User: The target is a MarR-family winged helix-turn-helix transcriptional regulator from Eubacteriales, and the sequence may be one domain of it. The binder is a nanobody, and I number each chain sequentially from its first residue.
Target: MYNLTHTQFVILAVIEELTEQKICVTQKKISDFSMIDVMTISSTVRLLEKKELICRLPSKTDTRANSLSNTKVGKETLSKAVKTVDKIDAEFFFENKQKNTDFQKDLLRLIRKNKEI
Starting nanobody: QVKLEESGGGLVQAGGSLRLSCAASERASSIYYMAWFRQAPGAEREFVAVISGLGGYTYYADSVKGRFTISRDNAKVTVYLQMNNLKREDTAVYFCAVDLDGGGDIYDGRDAYWGQGTQVTVSS

Structure prediction before any mutation:
């Protein structure tokens, strides 16, 4: 059971994937990876920060943007959402969106990887 | 119209402890982060610690990790900095900062609201 919109779920998943790749997670990178416009990313990130599902860490790179990170609660919420999606209609849900972006293929790979753990 | 009032500074002997407080005029629902910074004489202001508006996340500068604890009072919009095992290097003016915008600049203080500061002096 989780209380996430589709966009919120996507952002948590992208942050987790980019973090695993050891990439500094900026809003621009989330927008590029998800193909969601930067204005929607910005507003949704603020909501996720208010819920404390994500937080900011100091960037170790030369950018002036902080790196976004999933909190412990954010990771737990994402994990529950991934299991619920697989339990209900994971293939149907992602099949309906798959032909629009390469992102959905990467998201399915991330979900499968998390289930092996 | 954000008003921040720091208190709790003073003179303390090395190895001692001190607790700083900062009261904010805004409600907790308006605050993304509350943080402490410090500025030693002749140095640039540096980040010390941050806590999220609901208190679920904290982060510390390496120089104070394990010695300082940031916390908050849920009923009052007040942030605390418990400083233990104080060293001469901790001597500075300590500033409270609040981020109301989001967007993640709390670590360098950009777009933050600031208090006037409270002096902490650590003697040997």
Where does the nanobody sit?

Advisor: On a mostly charged surface with a small greasy patch. A target helix supplies Arg46, Glu49 and Lys50, the loop after it Glu52, and a strand Cys55, Arg56, Leu57 and Pro58; Arg64 lies in a further loop. The nanobody's CDR1 leans on the helix, CDR2 covers Glu52 and part of the strand, and CDR3 reaches the strand and Arg64. The structures and binding effects discussed here are computed, not measured, however plausible they look.

User: Take CDR2 first, with Gly55→Lys. What does the glycine do, and how does the edit fare?

Advisor: Gly55 makes only marginal contact with the target's Glu52. The candidate ranks far worse than the parent sequence, which stays in place. The model settles on no reliable pose, so there are no new contacts to read. Opposite charge might seem to favor lysine near Glu52, but a long side chain where there was none may simply be too bulky.

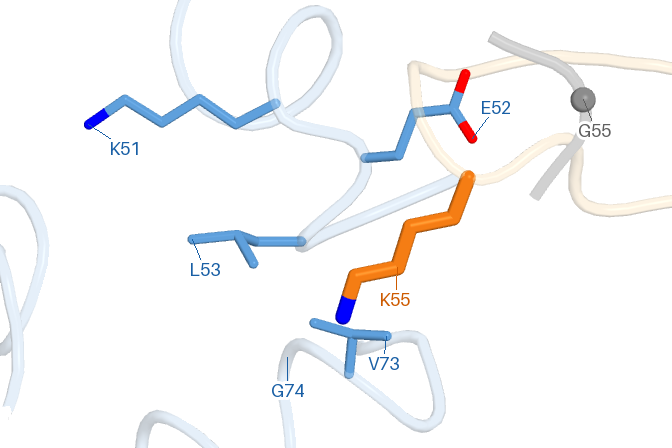
Close-up of Gly55→Lys laid onto the earlier pose, near target residues Lys51, Glu52 and Val73, with the old side chain gray, the new one orange and the target blue. Only one of the repeated predictions is pictured each time, with dashes for its possible hydrogen bonds; some don't hold up in repeat predictions, and the text doesn't count them.

User: Next, a pair: Ser52→Asn in CDR2 and Arg110→Val in CDR3.

Advisor: Ser52 hydrogen-bonds to Glu52 of the target and packs against it. The side chain of Arg110 hydrogen-bonds to the backbone of Arg64, although that places two positive charges close together. In silico, the double edit underperforms the parent by a wide margin, and the parent is kept. No dependable pose emerges. One plausible factor is that valine's side chain cannot hydrogen-bond as arginine's does, but the pair doesn't show which edit matters more.

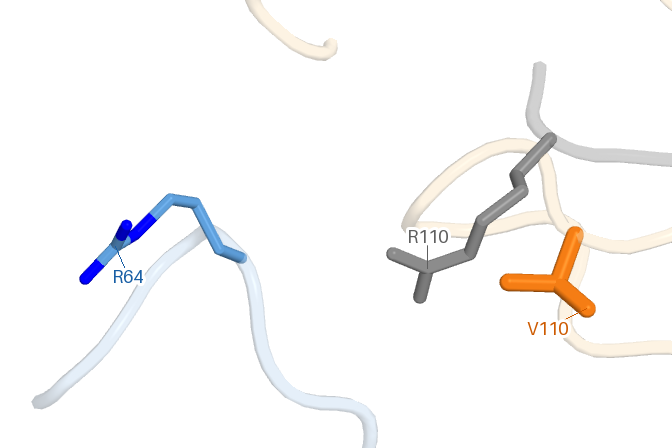
Close-up of Arg110→Val beside the target's Arg64.

User: What about Ser30→Thr in CDR1 together with Gly56→Asp in CDR2?

Advisor: Ser30 only grazes Lys50, while Gly56 uses its backbone to hydrogen-bond to Glu52. Predicted binding is much weaker for this candidate, so the parent sequence is unchanged. Its pose is too uncertain to interpret. The earlier contacts don't explain the size of the drop, nor can it be assigned to either edit.

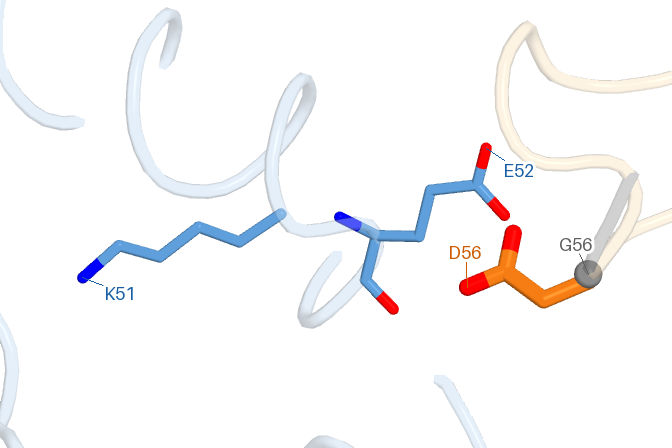
Close-up of Gly56→Asp laid onto the earlier pose, near target residues Lys51 and Glu52.

User: Now a single edit in CDR3, Gly102→Asn.

Advisor: Gly102 sits near the target's Glu49 with very little contact. Against the parent sequence, the asparagine candidate ranks far worse and is not carried forward. The prediction gives no trustworthy placement for it. Perhaps this closely packed spot has little room for a side chain, since glycine has none.

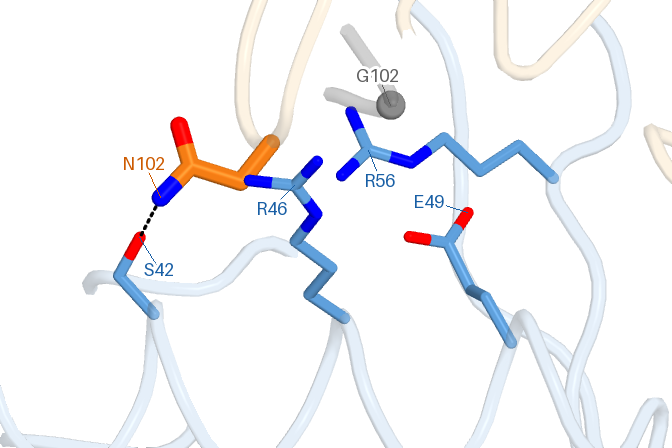
Close-up of Gly102→Asn near target residues Ser42, Arg46, Glu49 and Arg56.

User: And Ser30→Arg with Leu54→Gly?

Advisor: Ser30 again has only its slight contact with Lys50. Leu54 does more: its backbone hydrogen-bonds to Glu52, and it packs on that residue too. The candidate ranks worse, a plain drop, and the parent stays. No pose is convincing enough to supply new contacts. Glycine removes leucine's bulk and arginine brings positive charge near Lys50; either could hurt, and the pair cannot separate them.

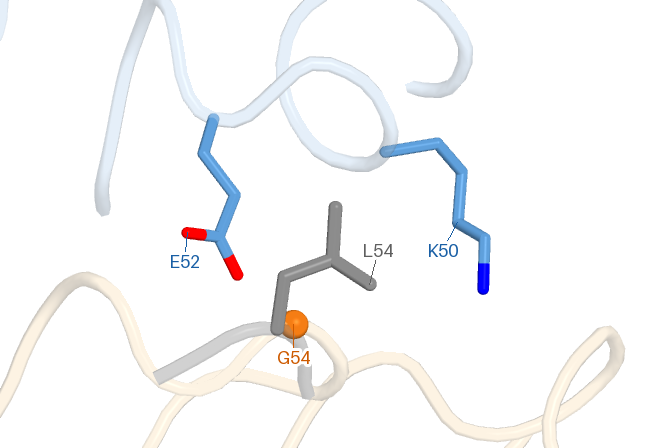
Close-up of Leu54→Gly near target residues Lys50 and Glu52.

User: Two tyrosines next: Tyr32→Leu in CDR1 and Tyr107→Trp in CDR3.

Advisor: Tyr32 packs on Arg46, Glu49 and Lys50. Tyr107's side chain hydrogen-bonds to the backbone of Arg56, and its ring covers Arg56, Leu57 and Pro58. Together the edits underperform heavily in silico, leaving the parent as it was. The model cannot place this candidate with confidence. Leucine lacks tyrosine's aromatic ring and polar hydroxyl, which may count beside charged residues, but tryptophan's share of the loss is unknown.

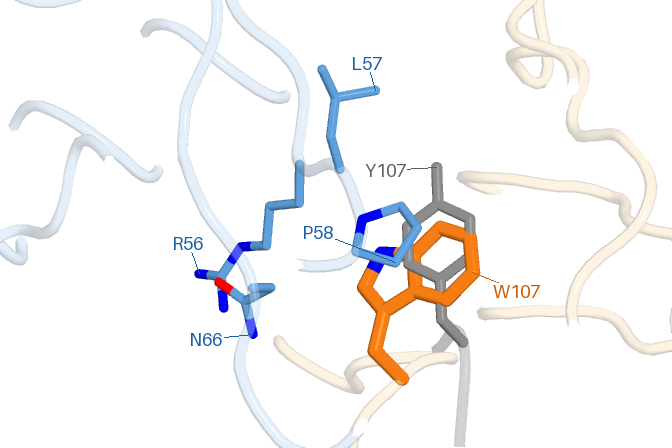
Close-up of Tyr107→Trp near target residues Arg56, Leu57, Pro58 and Asn66.

User: Tyr57→Asn, on its own?

Advisor: Tyr57, in CDR2, packs on Cys55 and Leu57 of the target, and its side chain hydrogen-bonds to the backbone of Arg56. With asparagine there, predicted binding is far weaker, and the parent sequence holds. No reliable pose follows. Asparagine is polar but small and not aromatic, so it probably covers the greasy part of the strand poorly.

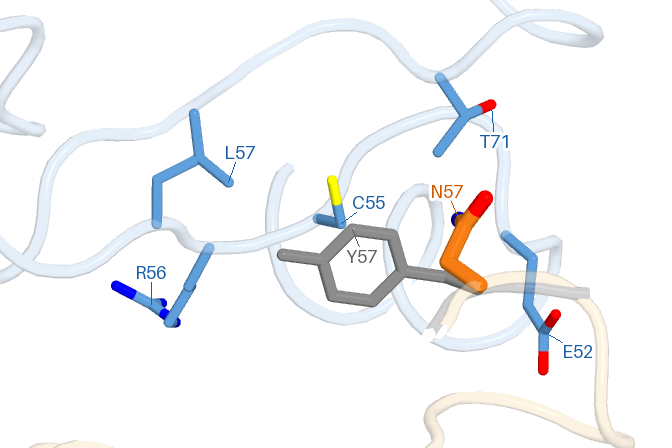
Close-up of Tyr57→Asn laid onto the earlier pose, near target residues Glu52, Cys55, Arg56 and Leu57.

User: Back to the Glu52 contacts: Ser52→Gly with Leu54→Ser.

Advisor: These are the nanobody's Ser52, which hydrogen-bonds to and packs on the target's Glu52, and Leu54, which packs there as well and adds a backbone hydrogen bond. The candidate ranks far below the parent, which remains. Its placement is left unresolved. Both replacements are smaller, so lost packing around Glu52 is a reasonable inference, shared between two edits that cannot be told apart.

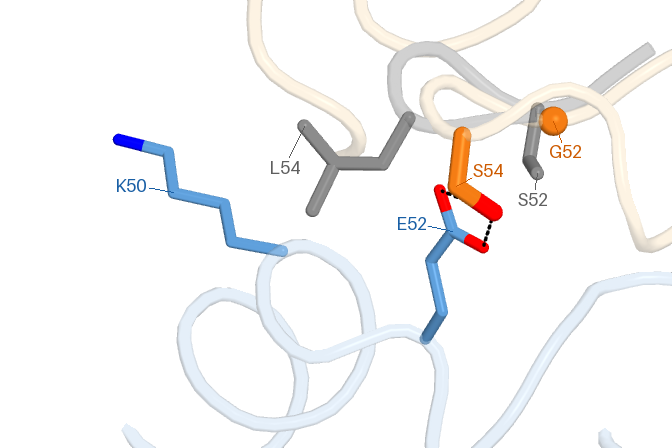
Close-up of Ser52→Gly and Leu54→Ser near target residues Lys50 and Glu52.

User: Now Asp108→Gly and Ala112→Val, both in CDR3.

Advisor: Neither Asp108 nor Ala112 has a steady contact with the target. The candidate outperforms the parent in silico, a plain gain, and becomes the new parent sequence. Gly108 and Val112 still touch nothing steadily. The changes appear elsewhere: Tyr33 now packs on Glu49, and the backbones of Asp101 and Gly104 hydrogen-bond to Arg46 and Arg56. The contacts don't show how the edits bring this about, or which one deserves credit.

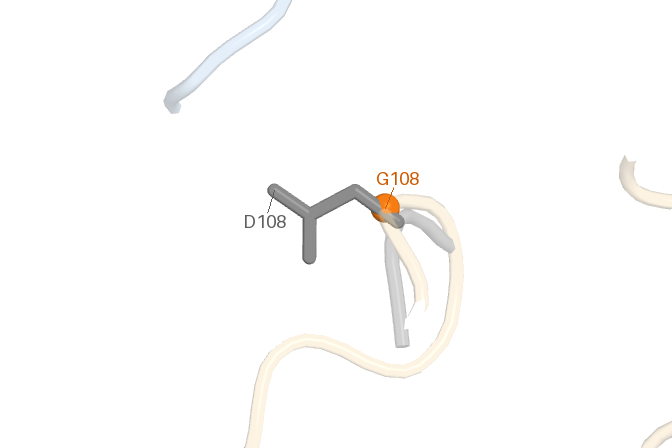
Close-up of Asp108→Gly, with no target residue near enough to be drawn.

User: With those two edits in place, what of Tyr32→Arg plus Asp101→Glu?

Advisor: In the new parent, Tyr32's side chain hydrogen-bonds to the backbone of Arg46 and packs on Glu49 and Lys50, while Asp101 contributes its backbone bond to Arg46. Predicted binding falls sharply, so neither edit is kept. The model offers no firm pose. An arginine at position 32 adds positive charge near Arg46 and Lys50, which may repel it, though the glutamate could also contribute.

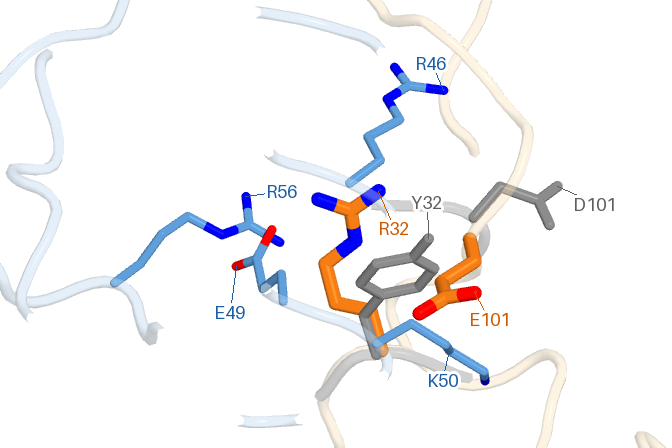
Close-up of Tyr32→Arg and Asp101→Glu laid onto the earlier pose, near target residues Arg46, Glu49, Lys50 and Arg56.

User: And its neighbor, Tyr33→Lys?

Advisor: Tyr33 hydrogen-bonds to Glu49, packs on Glu49 and Arg56, and uses its side chain to hydrogen-bond to the backbone of Arg56. The lysine candidate ranks far worse, and the parent stands. Again no pose can be trusted. Lysine could attract Glu49, but it has no aromatic ring and its charge matches that of Arg56, which may outweigh the attraction.

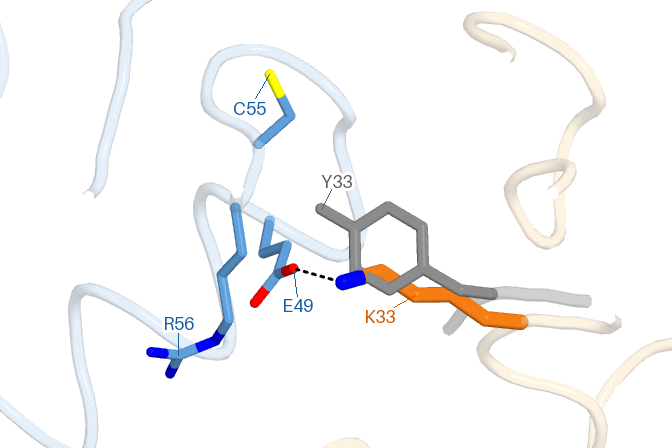
Close-up of Tyr33→Lys near target residues Glu49, Cys55 and Arg56.

User: What if Tyr33→Gly is combined with Tyr107→Ser?

Advisor: That touches two well-connected rings: Tyr33 on Glu49 and Arg56, and Tyr107 on Arg56, Leu57 and Pro58, each with a side-chain hydrogen bond to the backbone of Arg56. The pair underperforms the parent by a large margin in silico and is dropped. There is no confident placement to examine. Losing both aromatic side chains likely strips away much of the contact with the strand, but the two losses are not separated here.

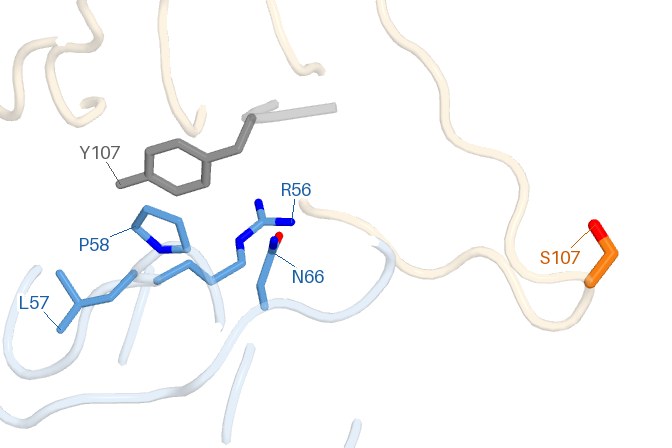
Close-up of Tyr107→Ser laid onto the earlier pose, near target residues Arg56, Leu57, Pro58 and Asn66.

User: Gly56→Glu with Tyr57→Thr, in CDR2?

Advisor: Gly56 has its backbone hydrogen bond to Glu52; Tyr57 packs on Cys55 and Leu57 and reaches the backbone of Arg56. This candidate ranks better, a plain improvement, and is the parent from here on. Glu56 keeps the backbone bond and packs on Glu52 and Val73. Thr57 keeps only the packing on Cys55, and Ser52 no longer packs on Glu52. The longer side chain at 56 may compensate for contact lost at 57, but the edits are not tested apart.

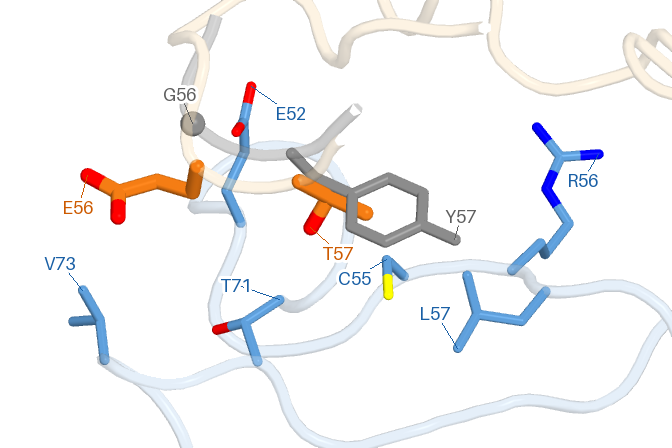
Close-up of Gly56→Glu and Tyr57→Thr near target residues Glu52, Cys55, Leu57 and Val73.

User: Then Tyr107→Ser alone, in this parent?

Advisor: Tyr107 still packs on Arg56, Leu57 and Pro58 and hydrogen-bonds through its side chain to the backbone of Arg56. Serine alone makes predicted binding far weaker, and the tyrosine stays. No reliable pose results. Serine is polar but much smaller and has no ring, so it probably cannot cover the same surface.

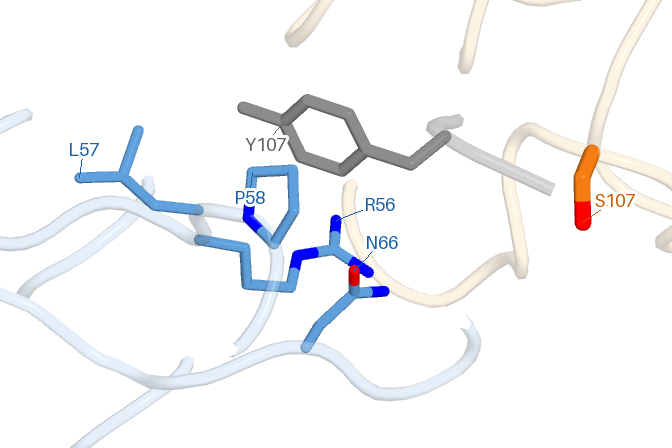
Close-up of Tyr107→Ser, tested alone and laid onto the earlier pose, near target residues Arg56, Leu57, Pro58 and Asn66.

User: Asp105→Tyr, also in CDR3?

Advisor: Asp105 hydrogen-bonds to the target's Asn66. Put tyrosine there and the candidate ranks far worse, so the parent is retained. The model does not commit to a pose. Tyrosine is bulkier and uncharged, and may not fit where the compact aspartate meets Asn66.

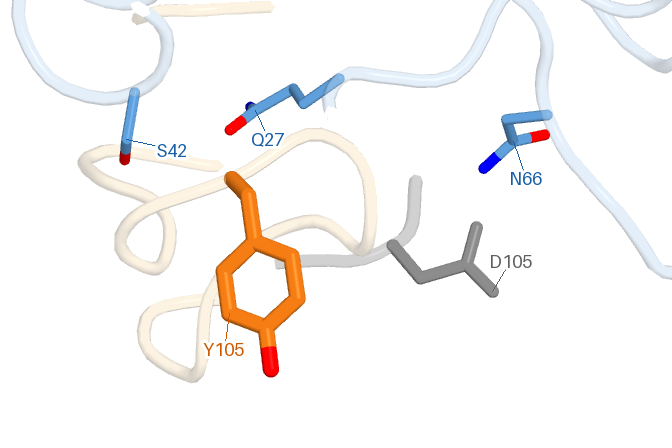
Close-up of Asp105→Tyr laid onto the earlier pose, near target residues Gln27, Ser42 and Asn66.

User: Position 108 is glycine now. What about Gly108→Arg?

Advisor: Gly108 has no steady target contact. The arginine candidate outperforms the parent by a wide margin in silico and replaces it. Arg108's side chain hydrogen-bonds to the backbone of Thr63 and Ala65 and to Asn66, and packs on Arg64 and Ala65. A long, polar side chain likely gains by reaching a surface that glycine leaves empty, even with Arg64's like charge nearby.

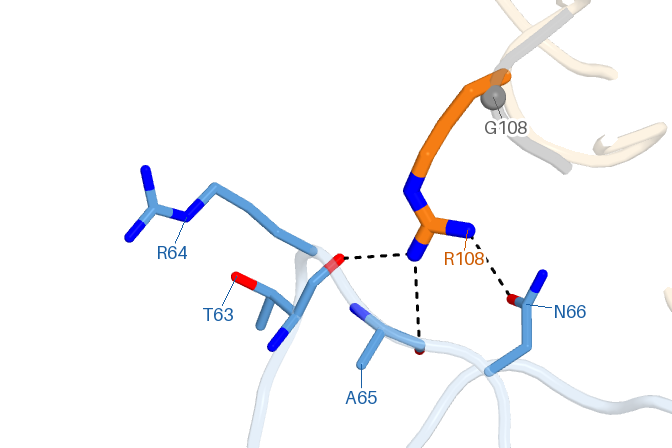
Close-up of Gly108→Arg near target residues Thr63, Arg64, Ala65 and Asn66.

User: And Ser30→Asn with Tyr107→Leu?

Advisor: Ser30 only brushes Lys50. Tyr107 now packs on Asn66 as well as Arg56, Leu57 and Pro58, and keeps its side-chain bond to the backbone of Arg56. The candidate ranks far worse, and the parent keeps its place. This time there are contacts to compare. Asn30 adds nothing notable, while Leu107 packs only on Leu57 and Pro58. Tyr33, Val50 and Thr57 gain packing on Leu57, but Thr57 loses Cys55, Asp105 loses Asn66, and Arg108 loses its bond to the backbone of Thr63. Leucine is greasy but cannot hydrogen-bond through its side chain, which probably matters here.

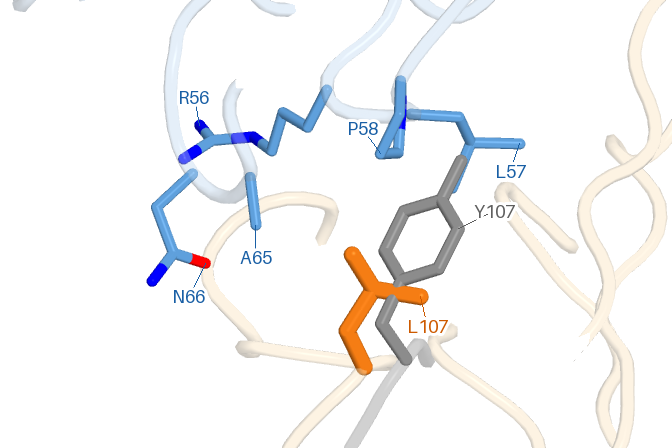
Close-up of Tyr107→Leu near target residues Arg56, Leu57, Pro58, Ala65 and Asn66.

User: Which sequence ends up best?

Advisor: The one carrying Gly56→Glu, Tyr57→Thr, Asp108→Arg and Ala112→Val relative to the start. It ranks far better than the starting nanobody, as a prediction.
Best design: QVKLEESGGGLVQAGGSLRLSCAASERASSIYYMAWFRQAPGAEREFVAVISGLGETTYYADSVKGRFTISRDNAKVTVYLQMNNLKREDTAVYFCAVDLDGGGDIYRGRDVYWGQGTQVTVSS

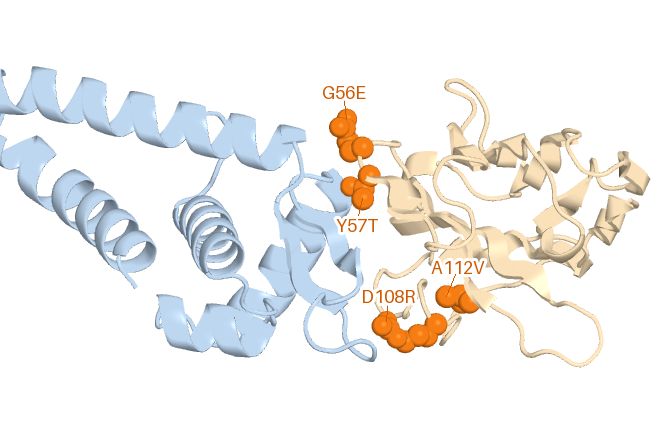
The whole final complex, with the target pale blue, the binder pale orange, and the side chains that differ from the start shown as orange spheres.

User: So what does this target want from a binder?

Advisor: The predictions favor tyrosine at 107, where the ring covers Arg56, Leu57 and Pro58 and the side chain also hydrogen-bonds; serine fails there alone, and tryptophan and leucine fail in pairs. They favor tyrosine at 33, between Glu49 and Arg56, over lysine. Tyrosine at 32 also looks useful against the helix, though its replacements are tested only alongside other edits.

At 108, a long polar side chain is favored: arginine clearly improves on glycine by reaching Thr63, Ala65 and Asn66. At 105, compact aspartate suits Asn66 better than tyrosine does.

Around Glu52, keeping Ser52 and Leu54 is the safer choice, although their edits are all paired. Glutamate at 56 with threonine at 57 is favored as a combination, whereas asparagine at 57 fails alone in the starting sequence. The benefit of valine at 112 is likewise unproven on its own.

What to avoid, on these predictions, is a side chain at Gly55 or Gly102, at least lysine or asparagine respectively, and the loss of the rings at 33 and 107. Charge matching alone is a poor guide: lysine fails near Glu52 and Glu49, while arginine succeeds beside Arg64.